The target was a superinfection exclusion protein, or possibly one domain of it. Its binding site spanned helices, strands and loops, with hydrophobic side chains set among many acidic ones.

Target sequence: MSSRIFDLKFRVWHVPQVPGKMFTVEVPTYAEAERLKSSLADYDLFQYENNIKPDYCNASGIQIYQHDLCDAELIEMGLEDRWVDIEDDQDLQDYLDHIRSTGWEIKS

The starting binder was a nanobody, numbered here sequentially along its chain: EVQLVESGGGLVQTGDSLRLSCAASGSISFPMTSAWFRQAPGKQRELVARVKTAIDRYYADFAKVRFTISRDTAKQTVYLQMSSLRPEDTAVYYCAVLRFSAIYWGQGTQVTVSS

Here is the predicted structure of the unmutated complex.
């Protein structure tokens, strides 16, 4: 029986000014996602402090692509994609432990 | 394991408001996709609303104007504020959360709207 492969994919979502359009960028690692998220927030603040933008009210998060989410669950919950928010490194590790326990092989 | 407990249901009159609460316990990560469903007698369970992120919410057409879903991550609680209730809103309302690749369901709370 062949192993299912879980290819780690992360993305940052960022709304520079709430309410507003969401900007997303895919990155290969959680560490890169954290750095990018922080950089985008810092850049918003820089723009506000230097009178480039008139207000500072952003929102952001980090997502992992949930390969193991089946179509039935996605449809039932009214989801348009498999990008699932993760809050911190512990949340990521809990999810990876879950993935390993269900027969997936994590692609490093 | 996620455990969900709904509360706030009851018997109300047409035009009234109710706020349903769903408290989550156990090993929970936030943010997490959370939802309210309802099932009237003899009908299929239907999605009322779900919240995915702080800014990503969905409402069924019947709920768009009258209902608001919200989440308090500090209390691990999901709310459904229902206003201008109508008899056709009578149903058992279920809280659900998607954690990893499983949907966890509450036991349901009855909402009955009289004429």
């Amino acid at each position: 029986m062949s192993s299912r492969i879980f290819d780690l994919k992360f993305r940052v979502w960022h709304v520079p000014q709430v309410p507003g359009k969401m900007f997303t960028v895919e990155v290969p690692t959680y560490a890169e996602a954290e750095r990018l998220k922080s950089s985008l927030a810092d850049y918003d603040l820089f723009q506000y402090e230097n009178n480039i933008k008139p207000d500072y009210c952003n929102a952001s998060g980090i997502q992992i692509y949930q390969h193991d989410l089946c179509d039935a669950e996605l449809i039932e919950m009214g989801l348009e994609d498999r990008w699932v928010d993760i809050e911190d490194d512990q949340d990521l590790q809990d999810y990876l432990d879950h993935i390993r326990s269900t027969g997936w092989e994590i692609k490093s | 394991e996620v455990q969900l407990v709904e509360s706030g249901g009851g018997l109300v009159q047409t035009g009234d408001s109710l706020r349903l609460s769903c408290a989550a316990s156990g090993s929970i990560s936030f943010p997490m996709t959370s939802a309210w469903f309802r099932q009237a007698p003899g009908k299929q369970r239907e999605l009322v609303a779900r919240v995915k992120t702080a800014i990503d919410r969905y409402y069924a057409d019947f709920a768009k104007v009258r209902f608001t879903i919200s989440r308090d991550t500090a209390k691990q609680t999901v709310y459904l504020q229902m206003s201008s209730l109508r008899p056709e809103d009578t149903a058992v309302y279920y809280c659900a959360v998607l954690r990893f690749s499983a949907i966890y369901w509450g036991q349901g709370t009855q909402v009955t709207v009289s004429s």

All structures and outcomes below were computed from a structural model, and none was verified by experiment.

The first candidate was I55M/L98V. Binder Ile55, in CDR2, lay against target Trp13 and Val15, and binder Leu98, in CDR3, against target Leu69 and Met77. With these mutations, the binder was predicted to hold the target more loosely, so the starting sequence remained the working design. Both replacements kept their partners, and the methionine also reached target Val18 and Ala59, so the contacts did not explain the loss.

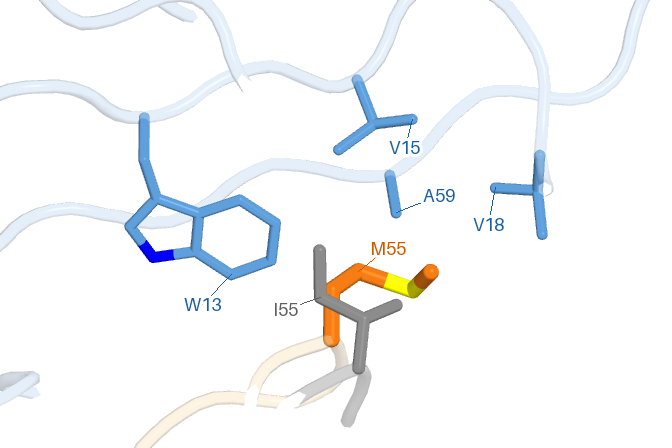
I55M beside target Trp13, Val15, Val18 and Ala59, with the old side chain gray, the new one orange and target residues blue. In every panel, a dashed line is a polar contact in that particular model; the description keeps to bonds found in a majority of the models.

F30N/R50L changed binder Phe30, which grazed target Glu87, and binder Arg50, which hydrogen-bonded to the backbone of target Gly78 and rested on Leu79. The candidate was a weaker predicted binder than the working design. The asparagine settled against Glu87 and the leucine kept Leu79, but a leucine side chain cannot donate a hydrogen bond, a plausible cost.

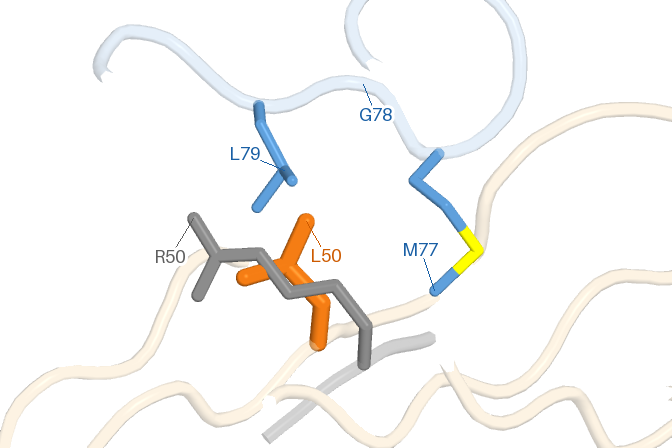
R50L with target Met77, Gly78 and Leu79.

In S29H/K52M/A102W, binder Ser29 and Ala102 had only brushed the target, while binder Lys52 had formed a salt bridge with target Asp81 and a hydrogen bond to the Trp83 backbone. This candidate was expected to bind about as avidly as the working design and was not kept. The methionine lost both polar links, perhaps offset by a hydrogen bond from the histidine to target Asp91.

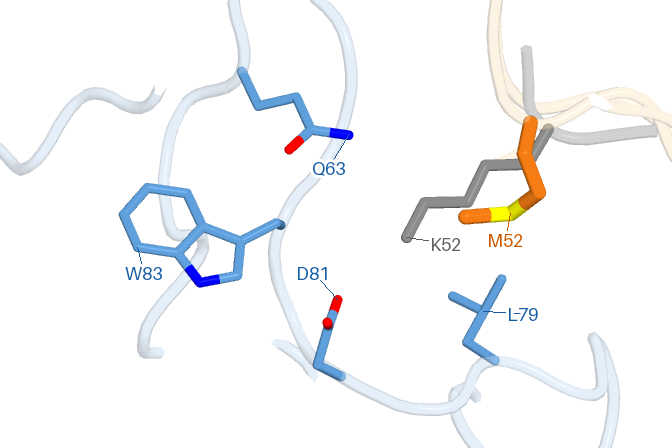
K52M with target Gln63, Leu79, Asp81 and Trp83.

K52E/F100I/S101N altered the same lysine along with CDR3. Binder Phe100 had lain against target Asp94, Tyr95 and His98, its backbone bonded to Gln66, and binder Ser101 had hydrogen-bonded to target Asp68 and His98. Predicted affinity diminished. The asparagine kept the serine's partners, but the lysine's links and the Gln66 bond disappeared. A glutamate was probably unwelcome on so acidic a surface.

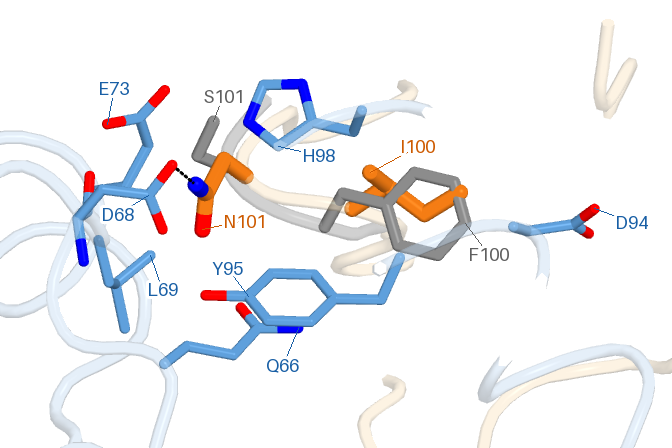
S101N and F100I with target Gln66, Asp68, Asp94, Tyr95 and His98.

R57I/S101N paired the same serine mutation with one at binder Arg57, which had no lasting target contact. Modelled binding improved, and this became the working design. Binder Ile57 made no steady contact either, binder Asn101 touched target Asp68 without the earlier hydrogen bonds, and binder Thr33 gained target Met77. These contacts offered no clear explanation, and neither mutation could be credited alone.

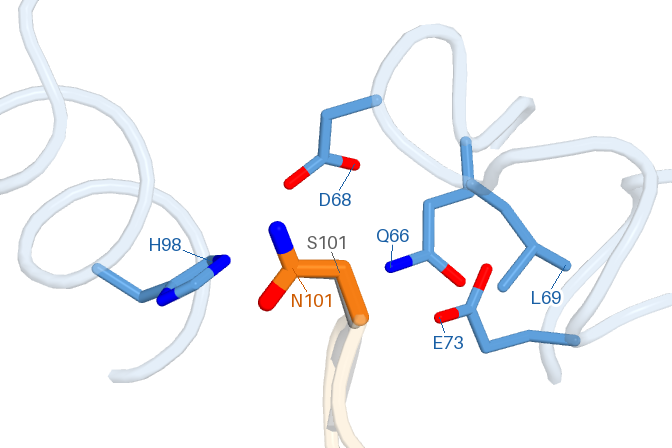
S101N with target Gln66, Asp68, Leu69, Glu73 and His98.

F30S/P31H/N101L replaced binder residues that now rested on target Asp91, Glu87 and Asp68, respectively. Once they were changed, the binder was predicted to bind far more loosely. The histidine and leucine touched more of the target than their predecessors, while the serine only skimmed Glu87. Losing the aromatic ring, or placing leucine against a carboxylate, may have outweighed the added contact.

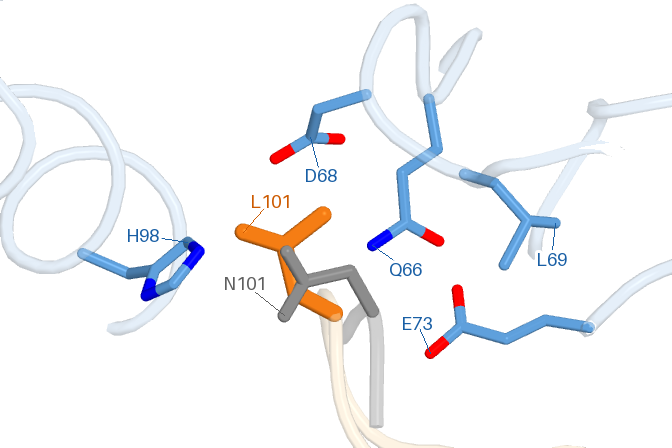
N101L with target Gln66, Asp68, Leu69, Glu73 and His98.

T33D/I55Y/I103A involved every CDR. The binder's threonine had touched target Met77, its Ile55 target Trp13 and Val15, and its Ile103 target Glu73, Glu76 and Met77. The candidate was expected to bind far less avidly, and no reliable bound arrangement emerged. Adding charge and removing hydrophobic bulk around Met77 were possible causes, as was the larger tyrosine.

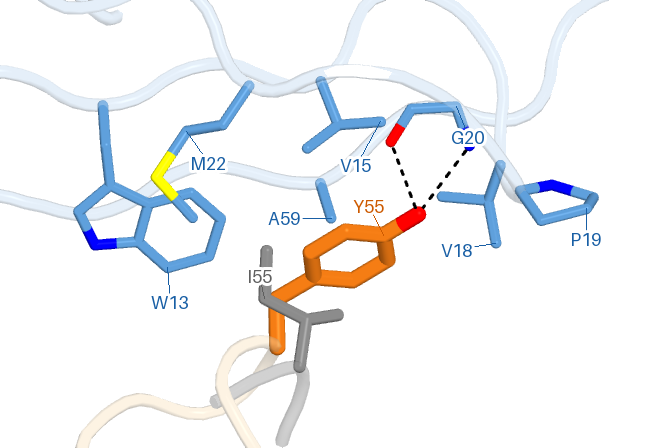
I55Y with target Trp13, Val15, Val18, Met22 and Ala59.

K52H/T53G/A102T changed the lysine linked to target Asp81 and Trp83, a threonine on target Trp13, and an alanine with no stable partner. Predicted affinity stayed about level, and the working design stood. The histidine preserved the Trp83 backbone bond and lay against target Leu79 and Val84, while the backbone of binder Ala54 bonded to target Asp85. Such gains may have balanced the lost salt bridge.

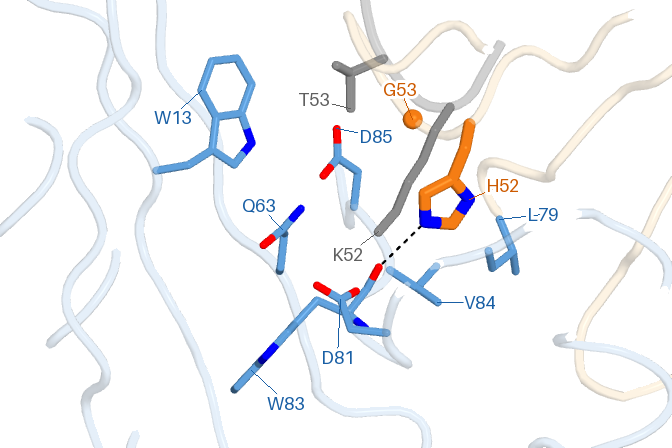
K52H and T53G with target Trp13, Leu79, Asp81, Trp83, Val84 and Asp85.

Before A96E/L98R, binder Ala96 had grazed target Met77, and binder Leu98 had touched target Leu69, Glu73 and Met77. Computed binding deteriorated sharply. The arginine retained only Met77, the glutamate found no partner, and binder Ala35 and Phe37 lost hold of that methionine. Charged groups probably suited this hydrophobic patch poorly.

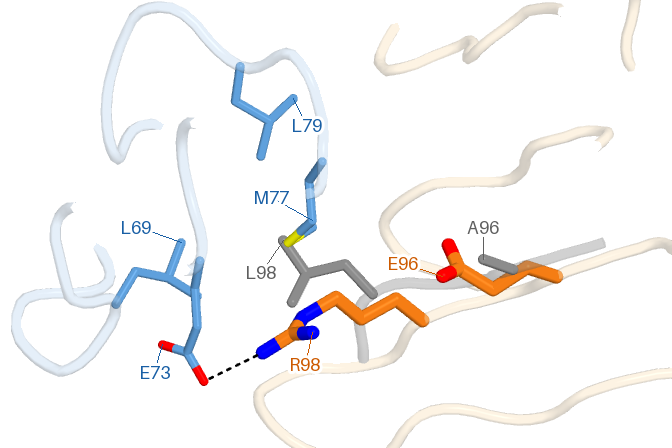
L98R and A96E with target Leu69, Glu73, Met77 and Leu79.

P31L/I55T/I103V replaced the proline on target Glu87 and the isoleucines at the target's Trp13 and Met77 patches. So mutated, the binder was predicted to bind more loosely. The leucine kept Glu87, but the threonine scarcely reached Trp13 and the valine held only Met77, suggesting that the smaller side chains fitted these patches less well.

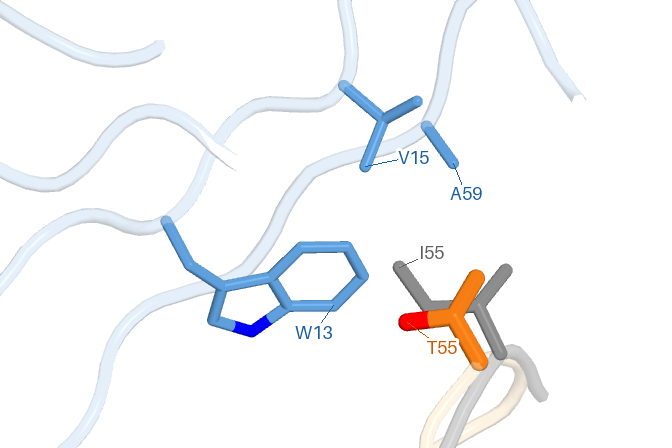
I55T with target Trp13, Val15 and Ala59.

K52I/V97R exchanged the lysine bonded to target Asp81 and Trp83, and a valine at the edge of target Met77. The candidate was a weaker predicted binder than the working design. The isoleucine leaned on target Leu79 and the arginine found no regular partner, so the lost polar links apparently went uncompensated.

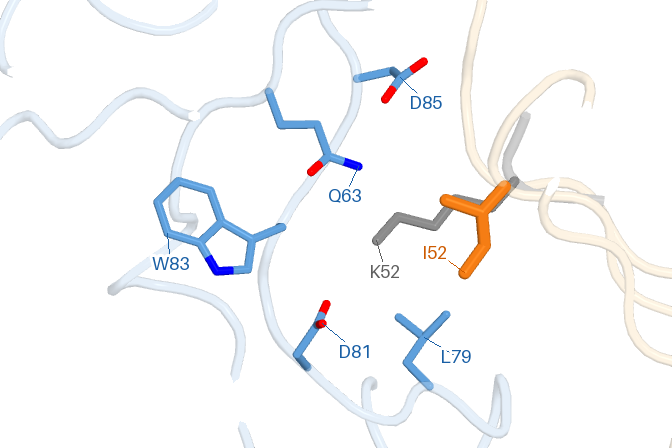
K52I with target Leu79, Asp81, Trp83 and Asp85.

I55V/F100T/I103N changed the isoleucines on target Trp13 and Met77, together with the phenylalanine on target Asp94, Tyr95 and His98. This binder was expected to bind far less avidly and could not be placed on the target with confidence. Removing nonpolar surface from several patches at once was the likely cause.

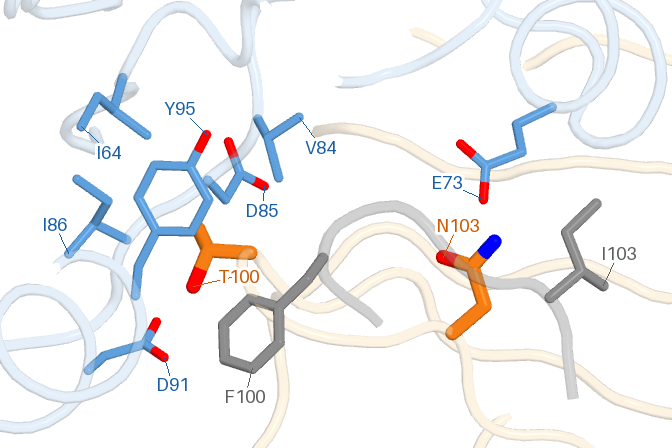
F100T and I103N with target Glu73, Val84, Asp91 and Tyr95.

In S29I/L98V, binder Ser29 had hydrogen-bonded to target Asp94, and binder Leu98 had lain against target Leu69, Glu73 and Met77. Predicted affinity fell steeply. The isoleucine merely brushed Asp94, the valine no longer reached Glu73, and binder Thr33 came away from Met77. Both the missing hydrogen bond and the altered packing may have contributed.

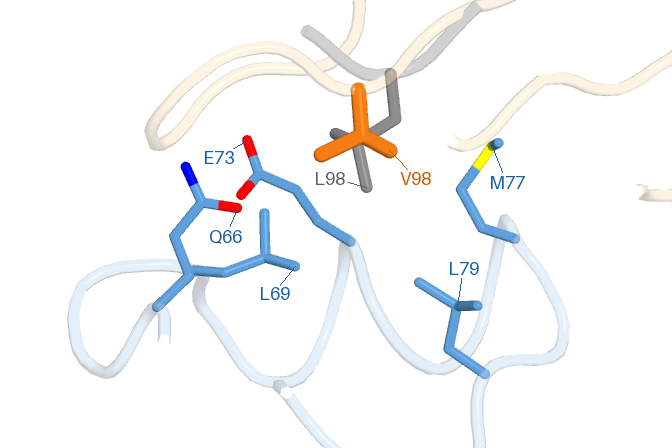
L98V with target Gln66, Leu69, Glu73, Met77 and Leu79.

K52N/I55R replaced the lysine paired with target Asp81 and the isoleucine on target Trp13 and Val15. Modelled binding deteriorated. The asparagine hardly reached target Trp83, the arginine kept only Trp13, and binder Thr53 lost contact with Trp13. Asparagine was probably too short to stand in for lysine, and arginine too polar for the hydrophobic patch.

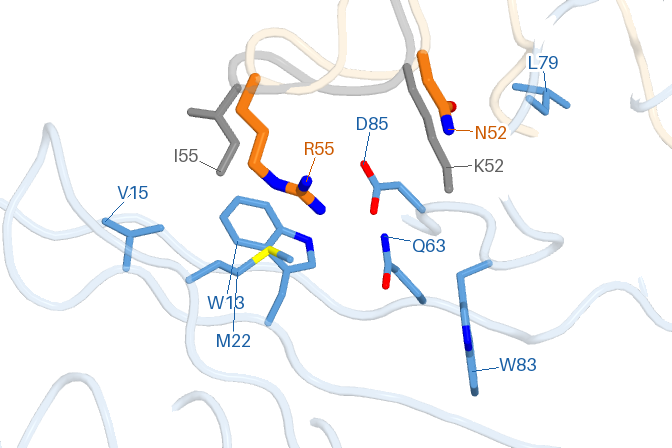
I55R and K52N with target Trp13, Val15, Leu79 and Trp83.

A96E/I103N changed the alanine bordering target Met77 and the isoleucine lying across target Glu73, Glu76 and Met77. With both mutations, the binder was predicted to bind far more loosely, and no dependable binding mode was found. Polar side chains presumably covered the methionine poorly, and the added carboxylate may have been repelled by the target's glutamates.

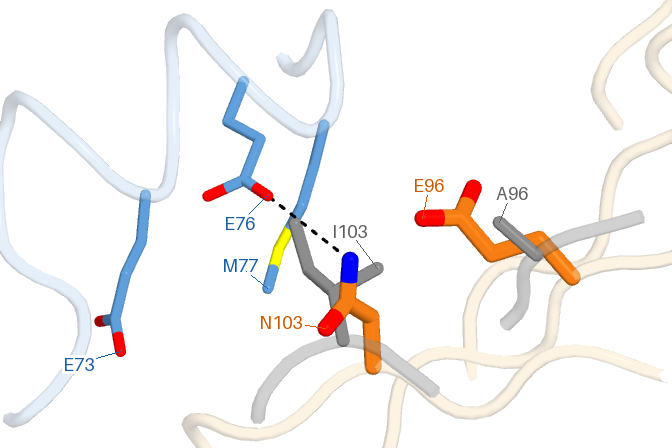
I103N and A96E with target Glu73, Glu76 and Met77.

Before M32S/T53G/Y58K, binder Met32 and Tyr58 had no persistent contacts, and binder Thr53 rested on target Trp13. The candidate was a stronger predicted binder and became the working design. The serine met target Glu87, while the new lysine lay against target Gly78 and formed a salt bridge with Glu80. The glycine touched little, but binder Ala54 took over target Trp13, binder Ile55 reached target Ala59, and binder Lys52 switched from target Asp81 to Asp85. Better charge matching and a resettled CDR2 were plausible reasons, though no mutation was tested alone.

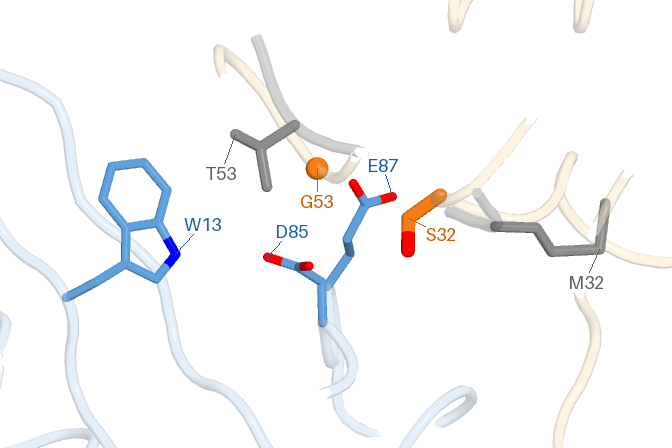
T53G and M32S with target Trp13, Asp85 and Glu87.

S34L/R50K altered a serine that skimmed target Met77 and the arginine that now engaged target Gly78, Leu79 and Glu80. The binder was expected to bind far less avidly. It shifted on the target, with the leucine making no lasting contact and the lysine keeping only the Gly78 backbone bond. Positive charge alone may not have replaced arginine's broad guanidinium group, although the bulkier leucine could also have caused the shift.

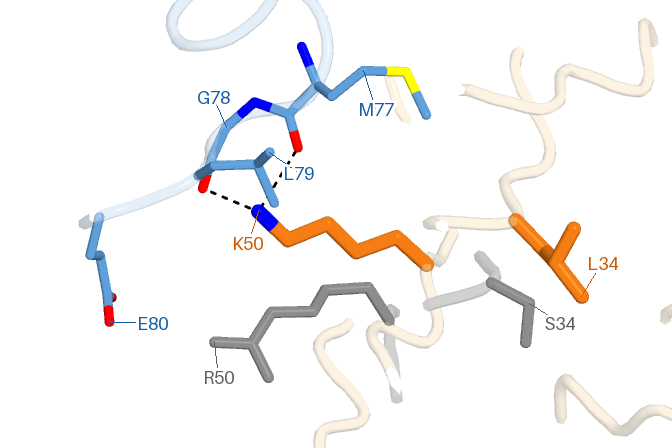
R50K and S34L with target Met77, Gly78, Leu79 and Glu80.

A54G/I55W/L98V changed the alanine on target Trp13, the isoleucine on target Trp13, Val15 and Ala59, and the leucine on target Leu69. Predicted affinity diminished. The valine touched more target residues, but the glycine lost Trp13, the tryptophan missed Ala59, and binder Lys58 parted from target Glu80. A poorer fit of CDR2 may have been responsible.

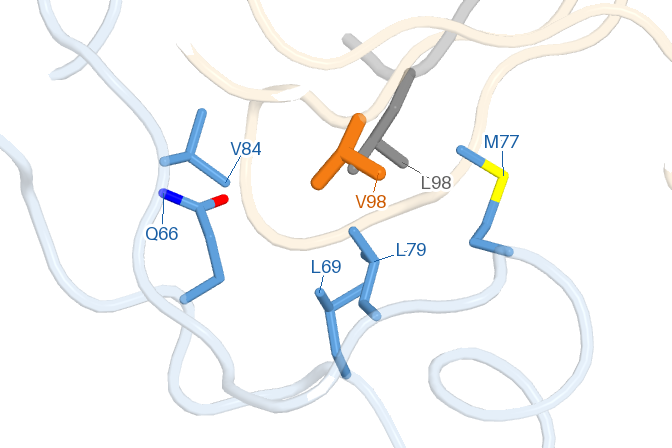
L98V with target Gln66, Leu69, Met77, Leu79 and Val84.

In T33S/K52R/N101S, the threonine had touched target Leu79, the lysine target Leu79, Trp83 and Asp85, and the asparagine target Asp68. Computed binding weakened. Binder Ser33 kept Leu79, and binder Ser101 hydrogen-bonded to target Asp68 and His98. The arginine paired with target Asp81 instead of Asp85 and came close to target Arg11, a possible source of repulsion.

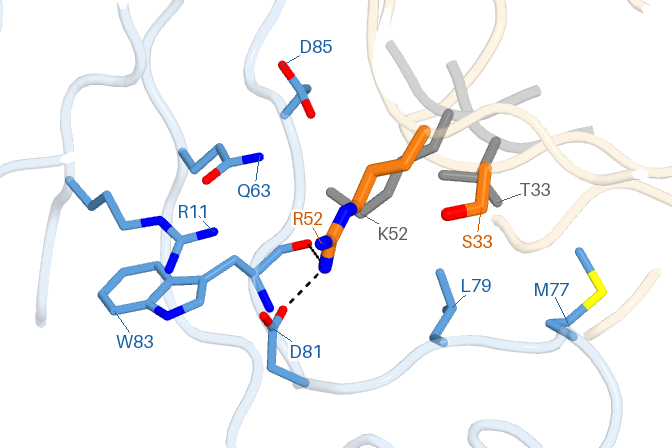
K52R and T33S with target Arg11, Leu79, Asp81, Trp83 and Asp85.

The best design overall carried M32S/T53G/R57I/Y58K/S101N. It was predicted to bind better than the starting nanobody, and its interface was modelled with moderate confidence.

Final sequence: EVQLVESGGGLVQTGDSLRLSCAASGSISFPSTSAWFRQAPGKQRELVARVKGAIDIKYADFAKVRFTISRDTAKQTVYLQMSSLRPEDTAVYYCAVLRFNAIYWGQGTQVTVSS

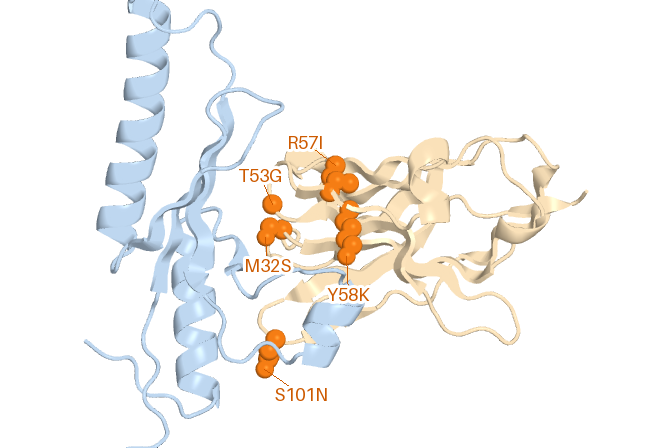
The final complex, with the target pale blue, the binder pale orange and side chains that differ from the start as orange spheres.

Because mutations always came in groups, the preferences at single positions remained inferences. The predictions favored hydrophobic cover over target Leu69 and Met77, supplied by binder Leu98 and Ile103 with Ala35 and Phe37. They also favored keeping binder Ile55 on target Trp13 and Val15, and the ring of binder Phe100 against target Tyr95 and His98. Every candidate that replaced binder Ile55, Leu98, Phe100 or Ile103 fared worse, even when the substitute was hydrophobic, suggesting that shape mattered as well.

Around these patches, the predictions favored basic and hydrogen-bonding side chains facing the target's acids: binder Arg50 and Lys58 at target Glu80, binder Lys52 at target Asp85 and the Trp83 backbone, and a small polar residue such as binder Asn101 at target Asp68. They disfavored new carboxylates at the interface, charged or polar groups in place of the hydrophobic cover, and smaller side chains at the nonpolar anchors.